The target is a type II toxin-antitoxin system RelE/ParE family toxin from Rhizobiaceae.

Target sequence: MSAVLFHPRADGDQDEIYRWTVANWGEGKAAAYITGLHAHLERLAQLPGLWRPLSRRLTVLIETDEPIYVSRYRMHYVFFRRLHEGRLGVLRLIDVRRDMPRKLRRELIQMARDPLQ

Starting nanobody, numbered sequentially along the chain: QVQLQESGGGLVQAGGSLRLSCAASERLSRPFVVGWFRQGPGKEREFAAAIIWLAKTTYYADSVKGRFTISRDNDKNTVYLQMNSLKPDDTAVYYCAARPLSPDFKRANPASYQYWGQGTQVTVSS

Every structure and effect reported here is computed rather than measured.

The L54P+T57R variant is predicted to engage the target more strongly than the starting design, the first reference. In CDR2, Leu54 only grazes the target, whereas Pro54 rests against its helical residues Gln14 and Ile34. Arg57 keeps threonine's contact with target Tyr18 and forms a salt bridge to target Glu27, while binder Arg107 loses its own. Binder Trp53 also meets target His38. Either mutation could be responsible, and both are carried forward.

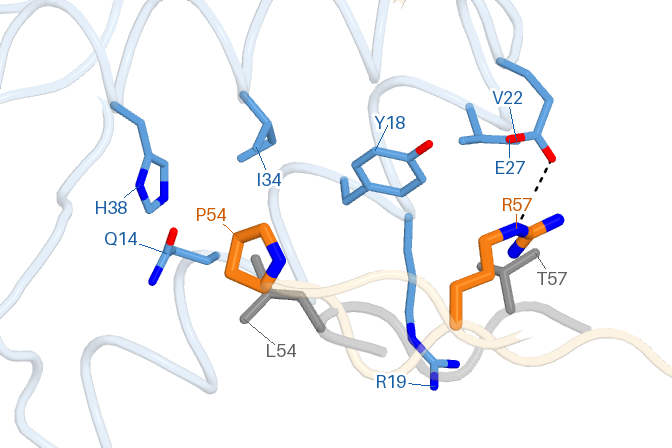
L54P+T57R near target Gln14, Tyr18, Glu27 and Ile34, with old side chains gray, new ones orange and target residues blue. Only one of the repeated predictions is pictured each time, with dashes for its possible hydrogen bonds; some don't hold up in repeat predictions, and the text doesn't count them.

For P31I, in CDR1, predicted binding worsens. Pro31 lies against target Ile34, Thr35 and His38, but isoleucine finds no lasting contact, and binder Trp53 leaves His38. Proline's ring restricts the backbone and may help present this loop to the helix.

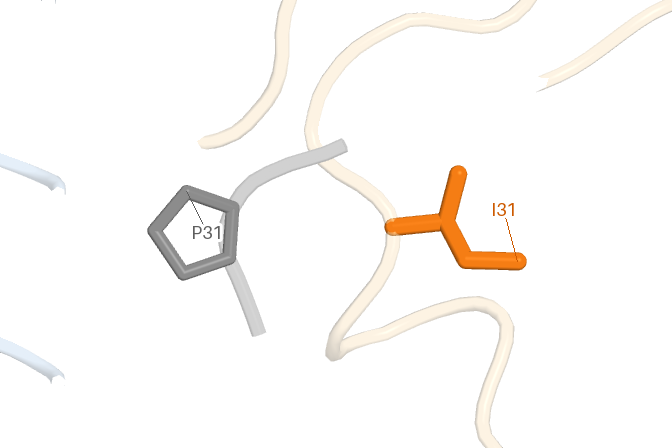
P31I, with the old binder laid onto the new pose and no target residue close enough to draw.

When P31I+P100L is introduced, the modelled complex is far weaker. Pro100, in CDR3, has no persistent target contact in the reference. Removing both prolines may loosen their loops, but the variant's placement is too uncertain for its contacts to be read.

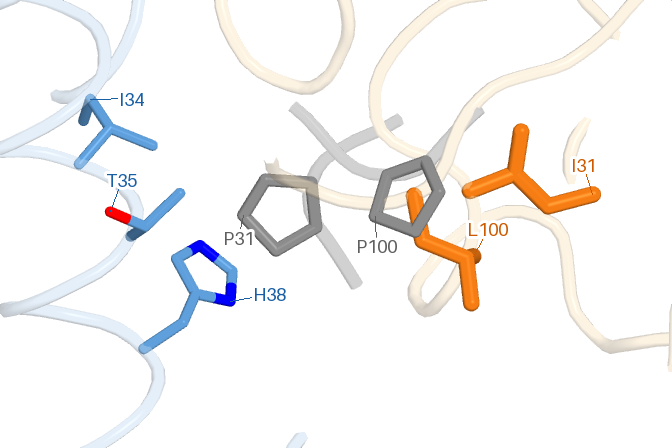
P31I+P100L laid onto the earlier design's pose, near target Ile34, Thr35 and His38.

Once W53L+R57M is made, the binder is expected to grip the target more tightly than the reference does. Leu53 gives up tryptophan's contact with target His38. Met57 loses the salt bridge but lies along target Tyr18, Arg19 and Val22, where a flexible nonpolar chain plausibly suits the ring and aliphatic carbons. Binder Arg107 regains target Glu27, and the backbone of binder Lys56 hydrogen-bonds to target Arg19. The pair, whose separate contributions are unknown, enters the reference.

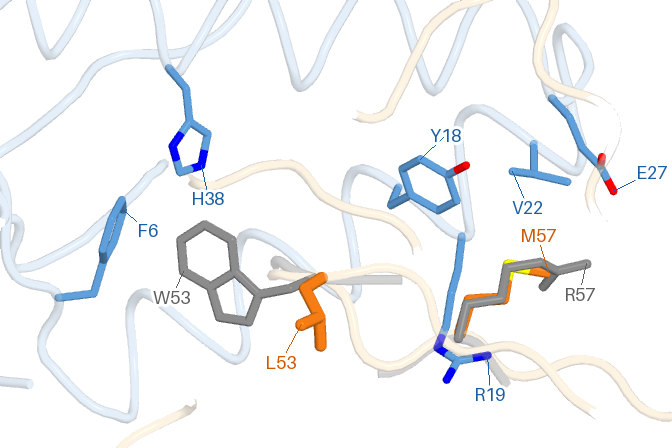
W53L+R57M near target Tyr18, Arg19, Val22, Glu27 and His38.

It would seem that R99M leaves predicted affinity higher. Neither arginine nor methionine at this CDR3 position holds a contact with the target, but binder Phe105 now settles against target Glu27 and Ala31. The effect is probably indirect, through the shape of the loop. This variant becomes the reference.

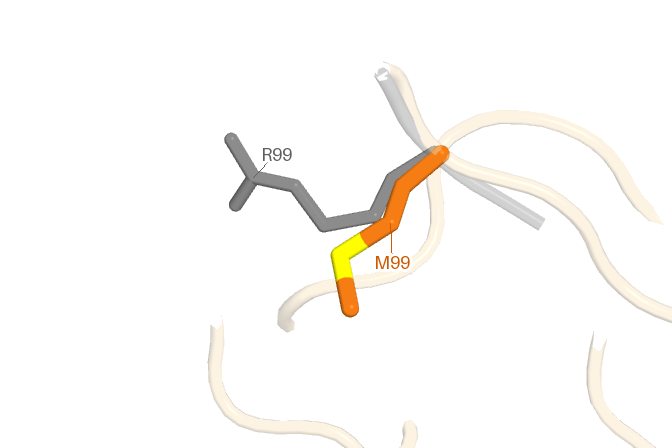
R99M, with no target residue close enough to draw.

Of the reference and the A55G+M57R variant, the better predicted binder is the reference, by a wide margin. Gly55 trades alanine's contact with target Tyr18 for a backbone hydrogen bond to target Asp15. Arg57 touches target Tyr18 and Val22, as methionine does, but forms no salt bridge. The missing methyl group, a looser backbone or the added charge could each contribute.

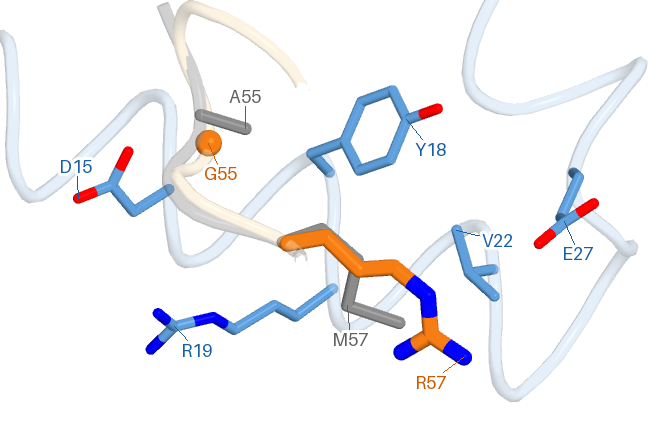
A55G+M57R near target Asp15, Tyr18 and Val22.

The P31I variant of the present reference is predicted to engage the target far less strongly. Isoleucine keeps target His38 but loses Ile34 and Thr35. Binder Arg27, Met57 and Tyr59 also lose packing against target Gln117, Val22 and Glu27, respectively, suggesting a shift across the interface.

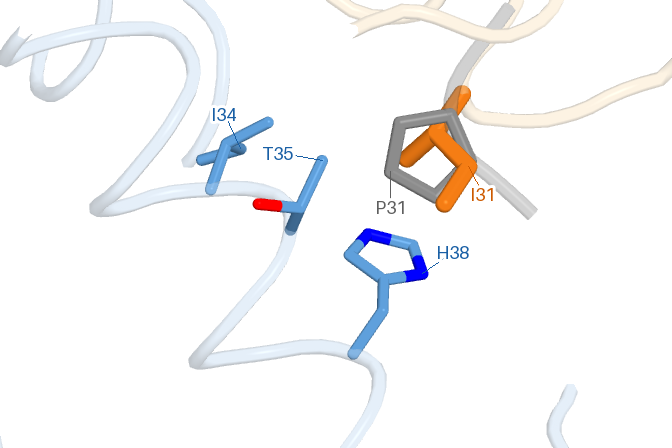
P31I near target Ile34, Thr35 and His38.

For P31R, predicted binding worsens greatly. Arginine likewise retains only target His38, and a long, charged chain seems a poor substitute for a compact ring here. Binder Pro54, Tyr59 and Leu101 lose packing against target Gln14, Glu27 and Thr35, respectively.

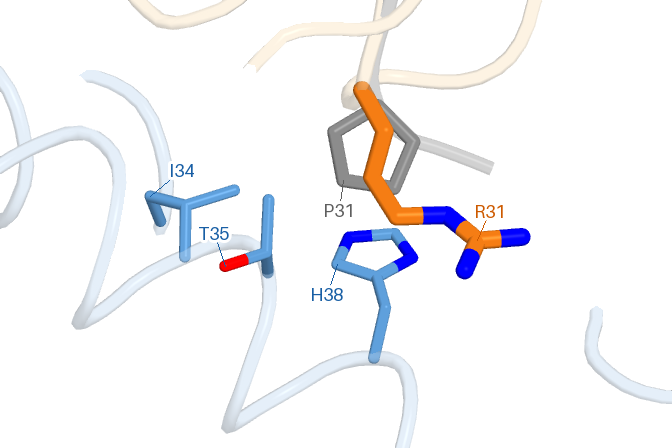
P31R near target Ile34, Thr35 and His38.

When P31I+M57R is introduced, the computed complex is much weaker. Ile31 reaches target Ile34 and His38 but misses Thr35, while Arg57 keeps target Tyr18 but misses Val22. Binder Pro54 also leaves target Gln14. Since P31I alone is so costly, arginine's share is unclear.

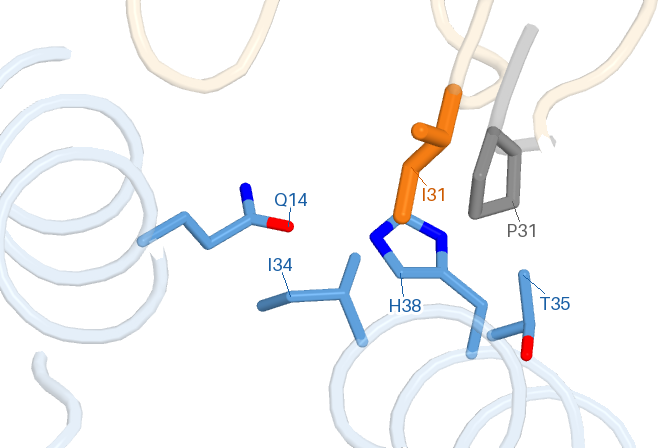
P31I, from P31I+M57R, near target Gln14, Ile34, Thr35 and His38.

Once P31I+K56G is made, the binder is expected to grip about as tightly as the reference, which stays in place. Ile31 now preserves proline's contacts with target Ile34, Thr35 and His38. Gly56, in CDR2, loses lysine's backbone hydrogen bonds to target Asp15 and Arg19, and some packing elsewhere disappears. Binder Arg30, however, gains a salt bridge to target Asp11 and contact with Gln14. Glycine may permit an adjustment that accommodates isoleucine.

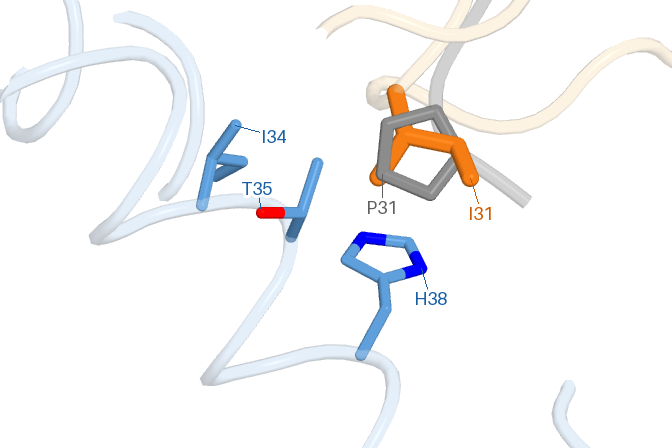
P31I, from P31I+K56G, near target Ile34, Thr35 and His38.

It would seem that P31I+K106N leaves predicted affinity far lower. Position 106, in CDR3, has no stable target contact as lysine or asparagine, and Ile31 retains only target His38. Binder Arg30 touches target Phe6 and again pairs with Asp11, so that salt bridge appears insufficient to rescue P31I.

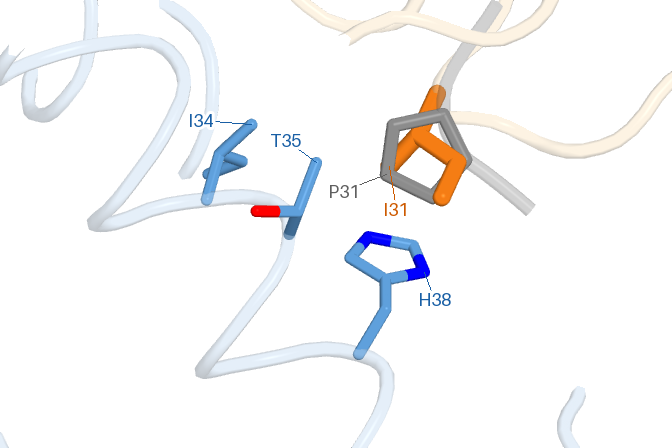
P31I, from P31I+K106N, near target Ile34, Thr35 and His38.

Of the reference and the K56G variant, the reference is by far the better predicted binder. Backbone hydrogen bonds to target Asp15 and Arg19 fade to a glancing touch, and binder Pro54 and Met57 leave target Gln14 and Val22, respectively. Glycine has the same backbone bonding groups, so its flexibility is a plausible cause. P31I and K56G are thus each costly alone yet tolerated together, which the contacts only partly explain.

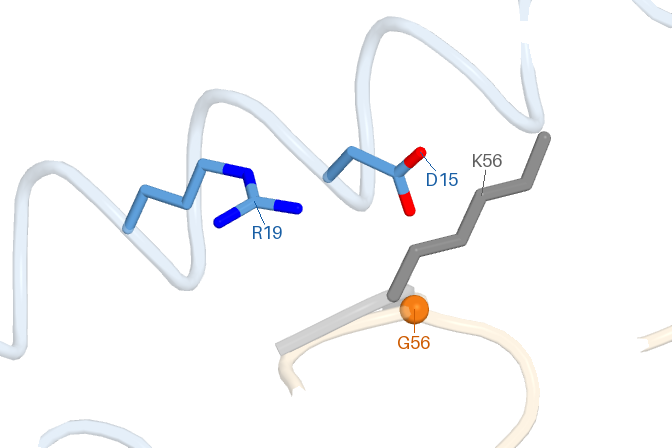
K56G near target Asp15 and Arg19.

The P54L+M57E variant is predicted to engage the target much less strongly than the reference. Leu54 keeps proline's contacts with target Gln14 and Ile34 and adds Tyr18, but Glu57 merely brushes target Tyr18 and Arg19. Binder Tyr59 and Phe105 lose packing against target Glu27. A carboxylate may suit this partly nonpolar patch near Glu27 poorly, although the lost proline could also matter.

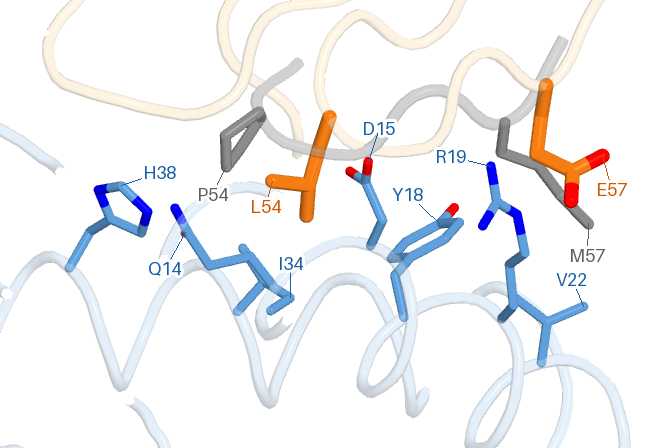
P54L+M57E near target Gln14, Tyr18, Arg19, Val22 and Ile34.

For P54V, predicted binding worsens. Valine keeps target Gln14 but loses Ile34, and a new backbone hydrogen bond from binder Ala55 to target Arg19 does not compensate. Proline probably offers a useful loop shape as well as nonpolar surface.

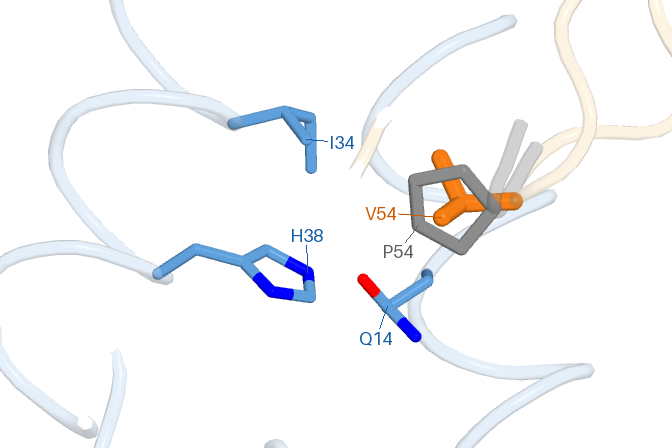
P54V near target Gln14, Ile34 and His38.

When K56H is introduced, the modelled complex is weaker. Histidine preserves the backbone hydrogen bonds to target Asp15 and Arg19 and even packs against Asp15, so the contacts do not explain the decline. Losing lysine's positive charge near that aspartate is one possibility.

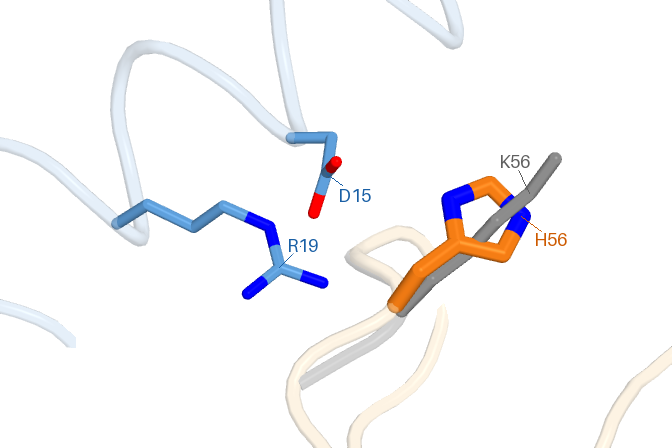
K56H near target Asp15 and Arg19.

The best design overall carries W53L+L54P+T57M+R99M. It has a confidently modelled interface and is predicted to bind far better than the starting nanobody.

Final sequence: QVQLQESGGGLVQAGGSLRLSCAASERLSRPFVVGWFRQGPGKEREFAAAIILPAKMTYYADSVKGRFTISRDNDKNTVYLQMNSLKPDDTAVYYCAAMPLSPDFKRANPASYQYWGQGTQVTVSS

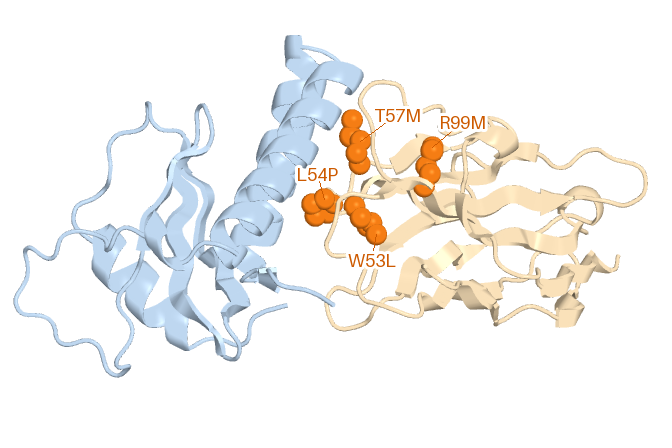
The final complex, with the target pale blue, the binder pale orange and side chains that differ from the start as orange spheres.

The predictions favor compact, largely nonpolar coverage of the target's helices. Binder Pro31 covers target Ile34, Thr35 and His38, and binder Pro54 meets Gln14 and Ile34. Binder Ile52, Ala55 and Met57 gather around target Tyr18, with methionine extending to Val22, although its benefit is never isolated. In CDR3, Leu101, Pro103 and Phe105 cover the target's helical face from Glu27 to Thr35, apparently helped indirectly by Met99.

Polar contacts complete the site. Lysine is the favored residue at binder position 56, whose backbone bonds to target Asp15 and Arg19. Binder Tyr59 and Arg107 engage target Glu27, and framework Arg72 pairs with target Asp11, though none of these is tested by mutation.

The predictions argue against replacing Pro31 or Pro54 alone, and against glycine or histidine alone at position 56. More tentatively, they disfavor glycine at 55 and a charged residue in place of Met57. Combinations need their own assessment, because one mutation can change the cost of another.